An exposed patch of aromatic and aliphatic side chains poses a double problem for a binder, which must shield the nonpolar surface from water while accommodating the polar groups around it. Such a patch, built from strands, helical surface and adjoining loops, is the site considered here on TrbB, the type-F conjugative transfer system pilin assembly thiol-disulfide isomerase of Enterobacterales. All structures and changes in binding described below come from computational prediction, and none was measured experimentally.

The target sequence is: MLTHLLTLLLLLVPSVAEAGTLDDIARLEKKKEEMPPSPPAEPAPVWFRLADGRPVNISHWQIVHFLRSDCVHCHRFNPVLKSVAQQTGLNVFVFSFDGMGDAIFPKVVPVSESVVKDFFAELPRATPTDFLINTRTLVTIPLSQGDISEEALKQRLMETFALAVELGVQ

The starting design, a three-helix minibinder of 71 residues, is: QSEEDEFDYEEFKEEFLYHFEKFKSPESTTLYILFVQIEQEAEDDPEALNRLMRQLYQEYQELIEELEEEQ

Here is the predicted structure of the unmutated complex.
């Protein structure tokens, strides 16, 4: 008799524990719901070495490239730009003045009047023309204009990223 | 309050494109470039599209607030 009653009481113990545990879970879920949305995830670092050996994280920088499909200088420069972009890990976004790309950059966006006014306010409207943009600080820096060598483009990148560090806009 | 449940990509797209021409600055053009890149890269991935556009929407709101304070 007594042993059977004690066994029944032990079977009822889980009901009491479940009530307390459910209340703790509800409080955790409520705290989770009150949390603000997570901030944007930081991209993985992309390290670029300056001429003096200092590393710069360029993960927020991209190249904005302006071309025209019938531009002879673009035809010569586009392979150079793609090679340097691959070596550095920089993305290339391409605007086209005639809305057409080429074999090197087949995906392009037609340039708009607003984009031309913003980027070429102080530059001749010529192709190829390239800029660096920072996707975190929203800063734009002129990189190069014309059909330059791979060595010259790499030197311009080192100079431009050094300037960005000095100005505190990286 | 602006949580995930209240973010509407199509509403954001209309608002952003309407005001892009109004705020003619290098900063707004950079956000336009990001918008186009997200649409191109996430073309076949609705979850990535919404996630990245929500991040862009936050940057857009911060920029608009700054521009309004300057006026």
């Amino acid at each position: 008799m007594l042993t059977h009653l004690l066994t029944l009481l032990l079977l009822l113990v889980p009901s009491v524990a479940e009530a307390g545990t459910l209340d703790d879970i509800a409080r955790l879920e409520k705290k989770k719901e009150e949390m603000p949305p997570s901030p944007p995830a930081e991209p993985a670092p992309v390290w670029f070495r300056l001429a003096d050996g200092r590393p710069v994280n360029i993960s927020h920088w991209q190249i904005v490239h302006f071309l025209r499909s019938d531009c002879v200088h673009c035809h010569r420069f586009n392979p150079v730009l793609k090679s340097v972009a691959q070596q550095t890990g920089l993305n290339v976004f391409v605007f086209s003045f005639d809305g057409m790309g080429d074999a090197i950059f087949p995906k392009v966006v037609p340039v708009s009047e607003s984009v031309v006014k913003d980027f070429f306010a102080e530059l001749p409207r010529a192709t190829p023309t390239d800029f660096l943009i920072n996707t975190r600080t929203l800063v734009t820096i002129p990189l190069s204009q014309g059909d330059i060598s791979e060595e010259a483009l790499k030197q311009r990148l080192m100079e431009t990223f050094a300037l960005a560090v000095e100005l505190g806009v990286q | 309050q602006s949580e995930e449940d209240e973010f509407d990509y199509e509403e954001f797209k209309e608002e952003f494109l309407y005001h892009f021409e109004k705020f003619k600055s290098p900063e707004s053009t950079t956000l336009y470039i990001l918008f186009v890149q997200i649409e191109q890269e996430a073309e076949d991935d609705p979850e990535a599209l919404n996630r990245l556009m929500r991040q862009l929407y936050q940057e857009y709101q911060e920029l608009i607030e700054e521009l309004e304070e300057e006026q």

Helix 2 of the binder supplies most of the initial interface. Its Ile33 sits among target Val64, Phe93, Phe95, Phe119 and Ile133, while its Thr29 and Gln37 hydrogen-bond to target Asp118 and Gln62, respectively. Each variant is made from, and compared with, the best design so far, called the incumbent. Substitutions always refer to the binder.

Glu27Lys with Glu70Gln leaves the ranking essentially unchanged, and the starting design remains the incumbent. Residue 27, in helix 2, rests against target Leu138 with either charge, while loop residue 70 has no lasting contact. The binder moves somewhat, and its Thr29 gains packing against target Asp118.

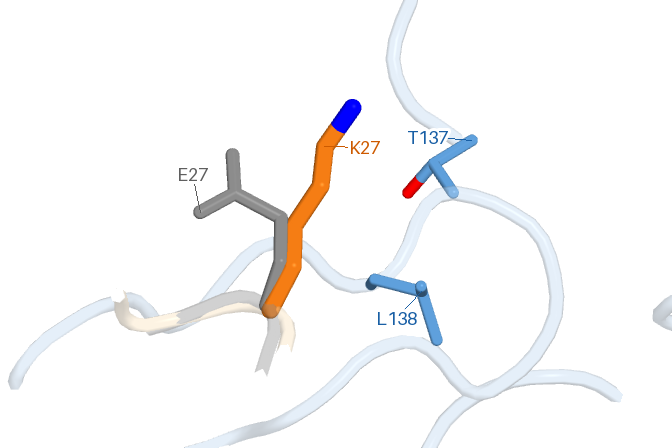
Glu27Lys near target Thr137 and Leu138, with the old binder overlaid on the new pose; in all close-ups the old side chain is gray, the new one orange and target residues blue. The close-ups each come from a single predicted structure, whose polar contacts are dashed; the text goes by what most predictions agree on, which may be fewer bonds.

Leu34Gln alone produces a predicted loss. Both side chains reach target Thr135 from helix 2, but the binder repositions and its Glu21 loses a hydrogen bond to target Ser114. A polar amide is probably a poorer cover than leucine for this edge of the patch.

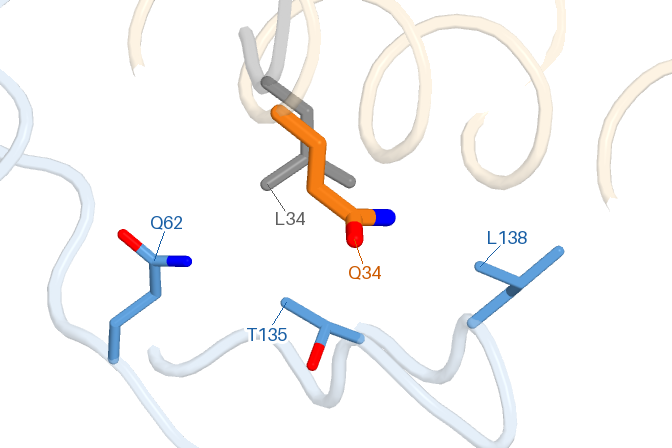
Leu34Gln with target Gln62, Thr135 and Leu138.

A variant combining Ser25Arg, Leu31Ala and Gln58Phe ranks lower. Loop residue 25 only grazes target Asp118, even as arginine, and residue 58 in helix 3 engages the target in neither form. Alanine gives up the contact of Leu31 with target Leu138, a possible cost that cannot be separated from the other changes.

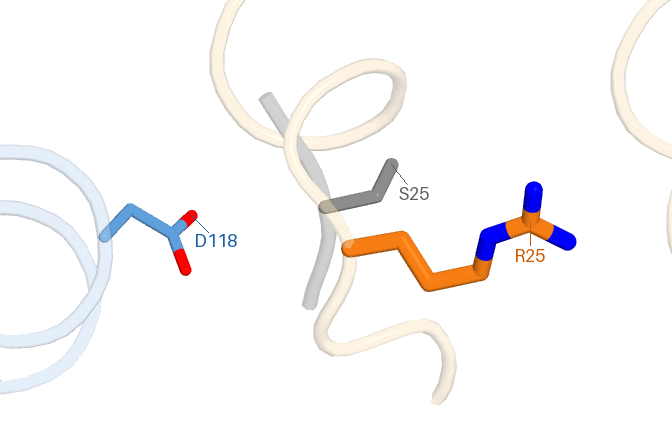
Ser25Arg beside target Asp118.

With Glu21Gln and Gln55Leu, predicted binding is far weaker. In the incumbent, Glu21 of helix 1 hydrogen-bonds to target Ser114, and Gln55 of helix 3 lies against target Pro40. The variant cannot be placed reliably on the target, so the fate of either contact is unknown.

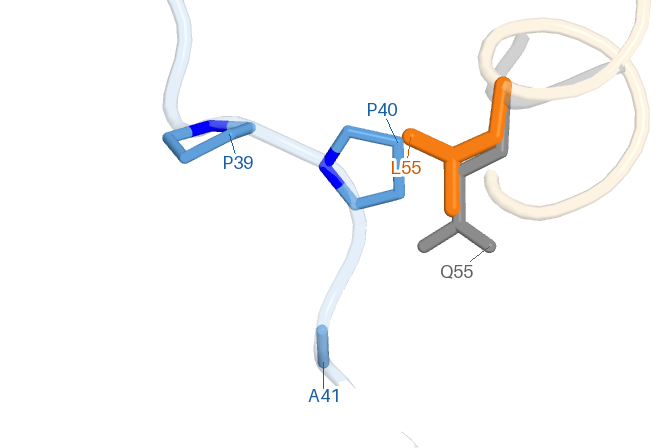
Gln55Leu near target Pro39, Pro40 and Ala41, with the variant overlaid on the earlier pose.

Thr29Ser and Leu52Arg together give a predicted gain and form the new incumbent. Serine, in helix 2, keeps the hydrogen bond to target Asp118 and the contact with Phe119, but now lies against Asp118 rather than Val115. Losing a methyl group may let the helix settle differently while retaining its hydroxyl. Residue 52 in helix 3 stays clear of the target, although an indirect contribution remains possible.

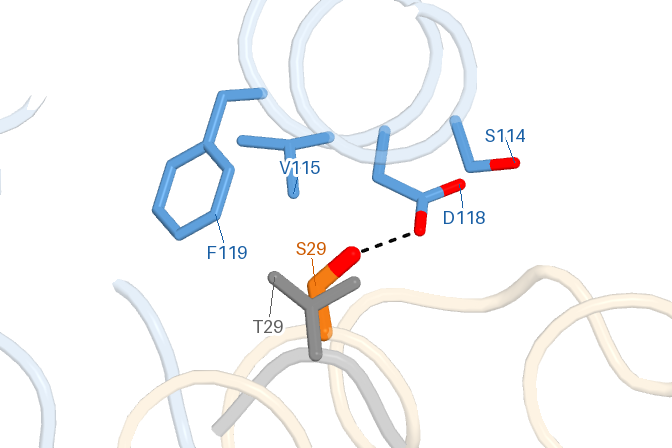
Thr29Ser among target Ser114, Val115, Asp118 and Phe119.

Glu21His, Lys24Asn and Val36Phe bring a large predicted loss, with no dependable binding geometry. Beforehand, Glu21 only brushes target Ser114, loop residue Lys24 lies near the like charge of target Lys117, and Val36 in helix 2 fits against target Phe93 and Val109. A phenyl ring may overcrowd that last position, but the combination leaves this uncertain.

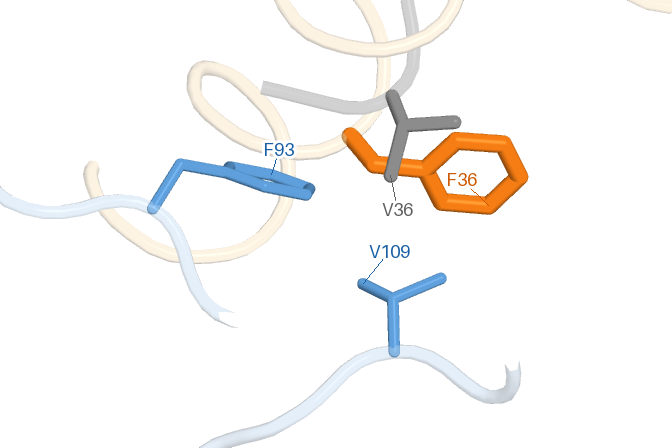
Val36Phe with target Phe93 and Val109.

The variant carrying Glu21Arg, Thr30Val and Tyr32Ala ranks below the incumbent. In helix 2, valine preserves the contacts of Thr30 with target Ile133 and Leu138, whereas alanine forfeits those of Tyr32 with target Phe95 and Val115. Arg21 finds no partner, and Ser29 slips away from target Phe119. Removal of the aromatic ring is the likeliest cause, since it uncovers nonpolar surface.

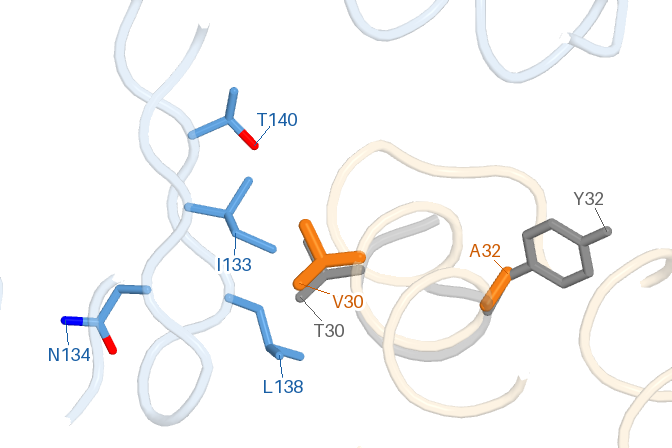
Thr30Val and Tyr32Ala, shown with target Ile133, Asn134, Leu138 and Thr140, with the old binder overlaid on the new pose.

Predicted binding falls sharply with Glu21Gly, Ser29Ala and Leu34Phe, and the modelled arrangement becomes unreliable. Alanine cannot make the side-chain hydrogen bond to target Asp118, phenylalanine adds bulk where Leu34 meets target Thr135, and glycine tends to destabilize helices. Any of these could contribute.

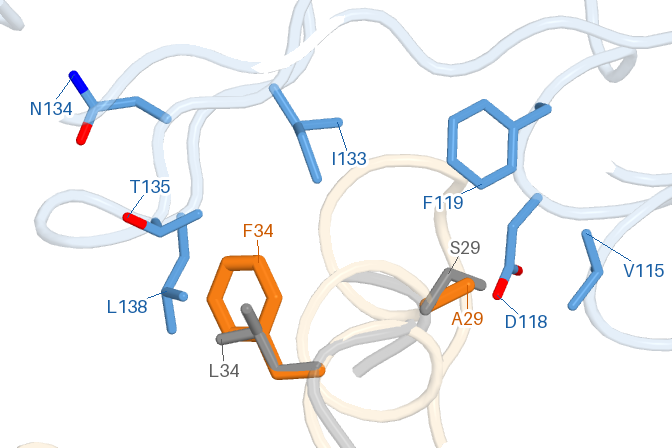
Ser29Ala and Leu34Phe overlaid on the earlier pose, with target Val115, Asp118, Phe119, Ile133, Asn134, Thr135 and Leu138.

Pairing Glu21His with Gln37Thr weakens predicted binding. Histidine loses the marginal contact with target Ser114. In helix 2, Gln37 both hydrogen-bonds to target Gln62 and lies against Phe93, whereas threonine scarcely reaches either, which suggests that side-chain length matters here.

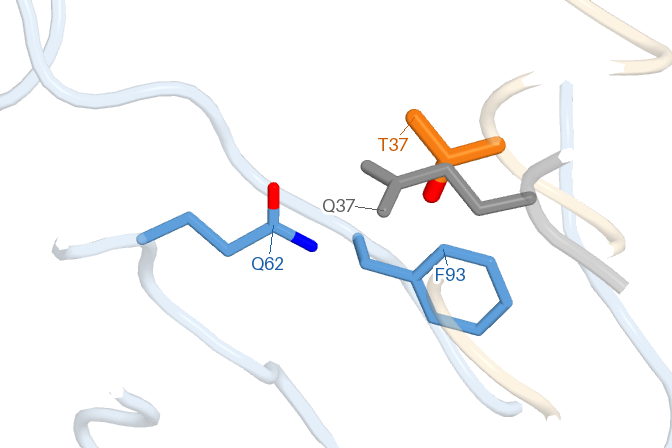
Gln37Thr beside target Gln62 and Phe93.

Thr30Val, Gln40Met and Glu59Arg rank higher as a set, and all are carried forward. Val30 presents a wholly nonpolar side chain to target Ile133 and Leu138, while residue 40 in helix 2 remains peripheral, near target Val109. The clearest change is in helix 3, where Glu59 had no stable partner: arginine hydrogen-bonds to the backbone of target Thr135 and Arg136 and lies along Arg136 and Leu138. Its long, hydrogen-donating side chain suits backbone carbonyls, though its share of the gain is not isolated.

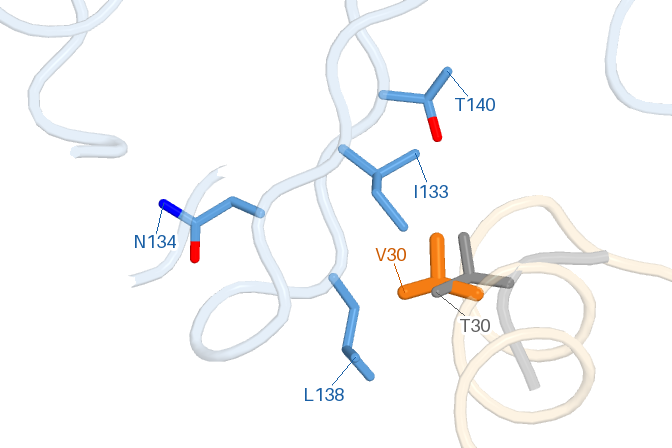
Thr30Val with target Ile133, Asn134, Leu138 and Thr140.

Ile33Pro by itself ranks far lower, leaving no credible model of the complex. Isoleucine fills the center of the site, among target Val64, Phe93, Phe95, Phe119 and Ile133. Proline has less reach and lacks the backbone amide hydrogen that a helix needs, so it probably disrupts both the packing and helix 2 itself.

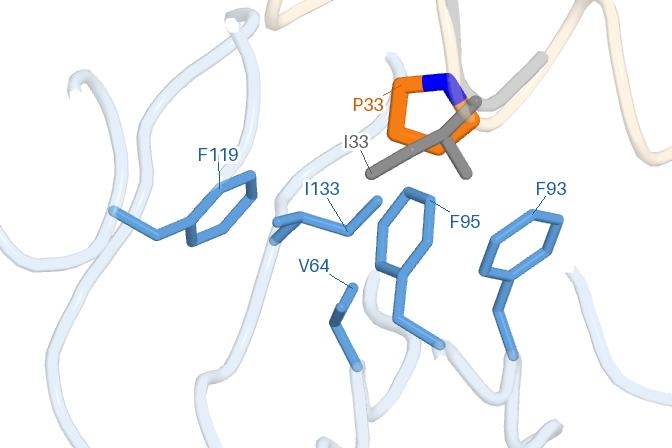
Ile33Pro overlaid on the earlier pose, amid target Val64, Phe93, Phe95, Phe119 and Ile133.

Phe20Leu with Arg59Lys makes no appreciable difference to the ranking, and neither is kept. In helix 1, leucine drops the contacts of Phe20 with target Ser114 and Val115. Lysine retains the packing against target Arg136 and Leu138 and the bond to the Arg136 backbone, but not that to Thr135. The repositioned binder apparently tolerates these losses.

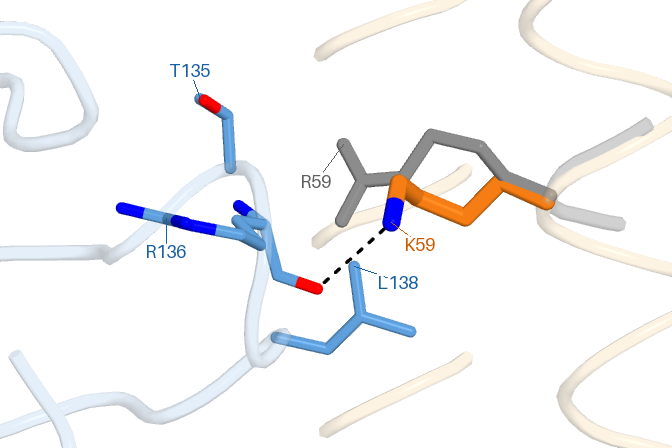
Arg59Lys with target Thr135, Arg136 and Leu138, with the old binder overlaid on the new pose.

Lys24Gly strengthens predicted binding on its own and yields the next incumbent. The contacts do not explain this, since lysine merely skims target Ser114 and Asp118, and glycine only Asp118. Glycine may ease the turn between helices 1 and 2, or remove repulsion from target Lys117. The earlier Lys24Asn also removed the charge, but its accompanying substitutions obscure the comparison.

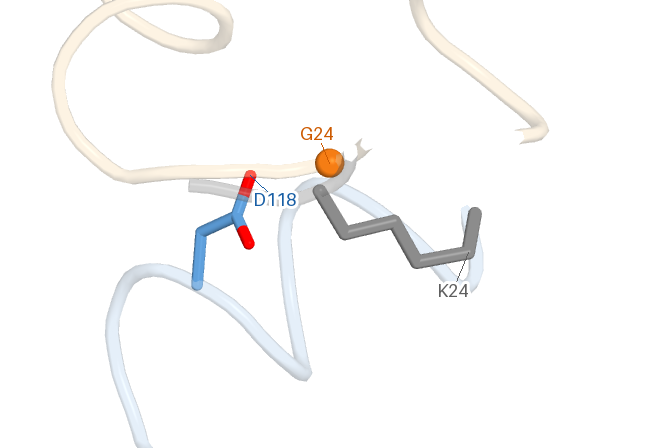
Lys24Gly near target Asp118, with the old binder overlaid on the new pose.

A predicted loss follows from Glu27Leu with Gln37Ile. Residue 27 still meets target Leu138, and isoleucine lies against target Gln62 and Phe93, but the hydrogen bond to Gln62 is gone. Together with the threonine variant, this suggests that position 37 benefits from its amide, although neither substitution is tested alone.

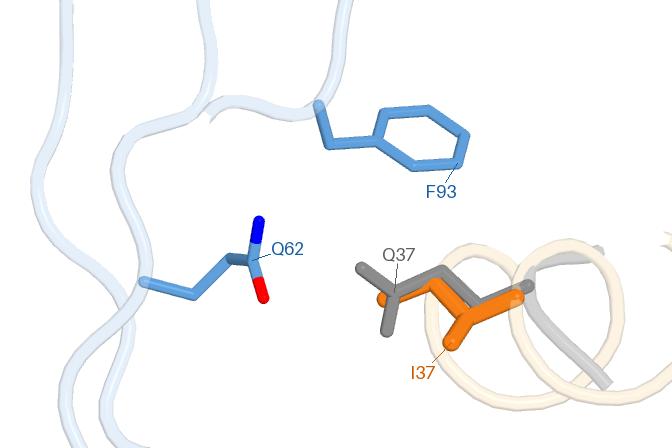
Gln37Ile with target Gln62 and Phe93, with the old binder overlaid on the new pose.

Glu4Leu and Glu27Lys rank about level with the incumbent, which is retained. Residue 4, in the N-terminal loop, forms no persistent contact. Residue 27 again keeps its place against target Leu138 despite some movement of the binder, consistent with a contact made by the methylene groups common to glutamate and lysine.

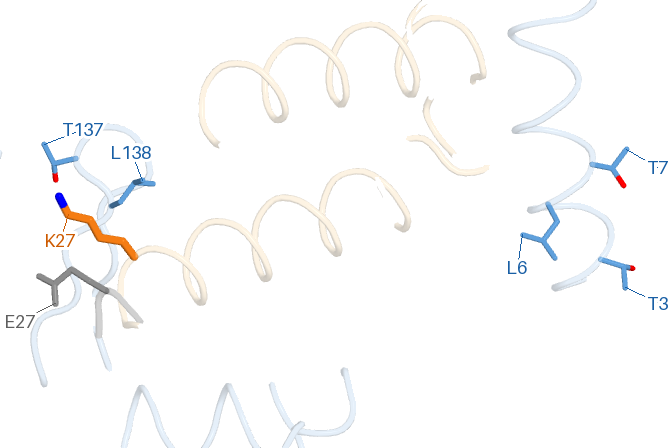
Glu27Lys with target Thr3, Leu6, Thr7, Thr137 and Leu138.

Leu31Val with Glu70His ranks higher and takes over as the incumbent. Valine largely withdraws from target Leu138, and residue 70 remains out of contact. Meanwhile, binder Tyr60 in helix 3 comes against Leu138 and hydrogen-bonds to the target Thr135 backbone, and binder Pro26 meets target Asp118. In exchange, Arg59 loses its bond to target Arg136, and Ser29 its packing against Asp118. Valine may make room for Tyr60, but the alanine variant ranked lower, so smallness alone is not an established benefit.

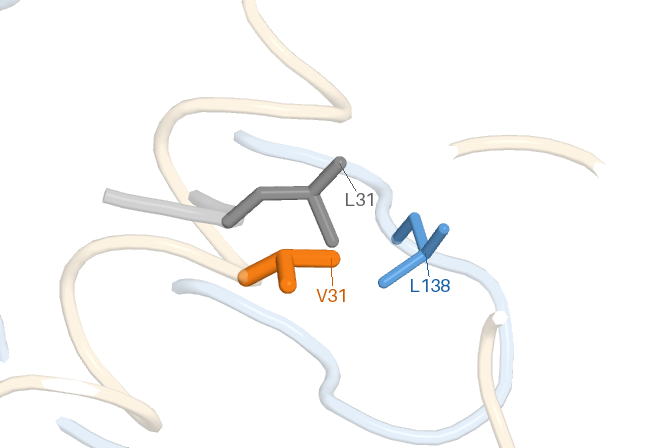
Leu31Val beside target Leu138.

Predicted binding is weaker with Glu27Lys and Gln55Tyr. Residue 27 stays on target Leu138, and tyrosine reaches target Pro39 and Pro40 from a position that no longer has a stable contact in the incumbent. However, the binder shifts, Tyr60 loses its hold on target Thr135 and Leu138, and Pro26 leaves target Asp118.

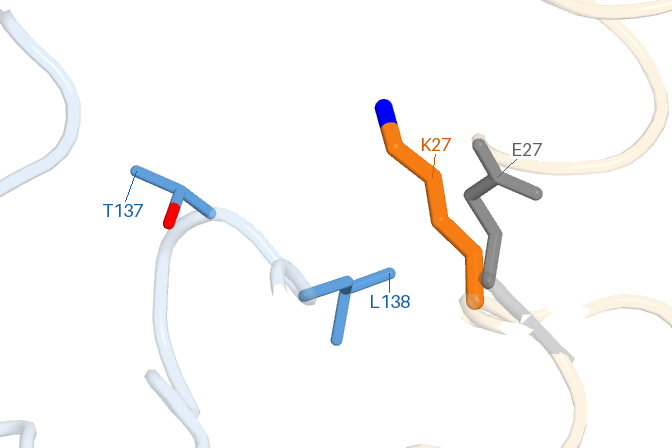
Glu27Lys near target Thr137 and Leu138, with the old binder overlaid on the new pose.

Gln55Tyr alone also ranks lower, showing that it suffices for a predicted loss. The ring again meets target Pro39 and Pro40, binder Arg54 reaches target Pro37, and Val31 and Arg59 recover earlier contacts. Yet the same Tyr60 and Pro26 interactions disappear. Engaging this proline-rich segment thus seems to come at the expense of more useful contacts at the main site.

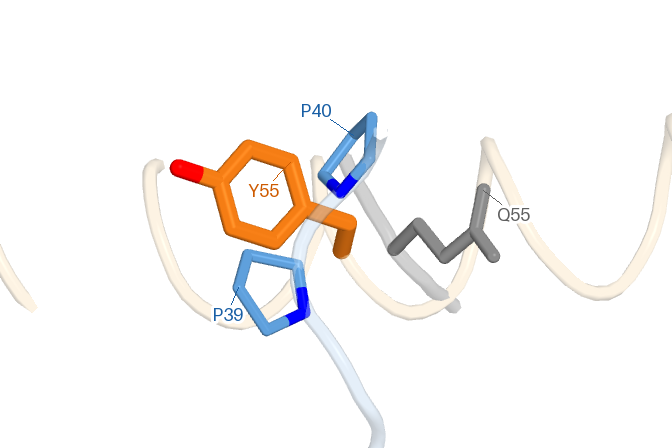
Gln55Tyr against target Pro39 and Pro40.

The best design overall carries Lys24Gly, Thr29Ser, Thr30Val, Leu31Val, Gln40Met, Leu52Arg, Glu59Arg and Glu70His. It ranks far higher than the start, and its interface is predicted with confidence.

Its sequence is: QSEEDEFDYEEFKEEFLYHFEKFGSPESSVVYILFVQIEMEAEDDPEALNRRMRQLYQRYQELIEELEEHQ

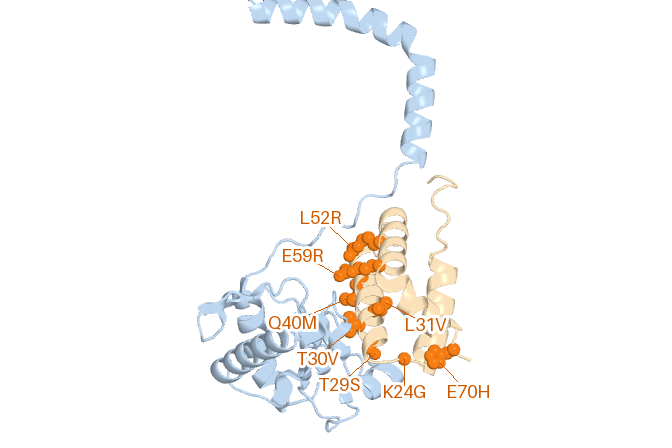
The final complex, with the target pale blue, the binder pale orange and side chains that differ from the start shown as orange spheres.

For this target, the predictions favor an unbroken helix with a nonpolar core. Binder Ile33 occupies the center, supported by an aromatic Tyr32 against target Phe95 and Val115, a compact Val36 against Phe93 and Val109, Val30 against Ile133 and Leu138, and an aliphatic Leu34 beside Thr135. At the rim, they favor specific hydrogen bonds: a small hydroxyl at binder position 29 for target Asp118, glutamine at 37 for Gln62, and Tyr60 for the Thr135 backbone. Glycine suits loop position 24, position 27 accepts either charge, and position 59 accommodates arginine or lysine.

The clearest things to avoid are proline at binder position 33, glutamine at 34 and tyrosine at 55, each a predicted loss in isolation. Evidence from combined substitutions also argues, less firmly, against truncating Tyr32, enlarging Val36, or removing the hydrogen-bonding groups at 29 and 37. Every variant replacing Glu21 ranks lower, although always with another substitution present, so glutamate is the cautious choice there.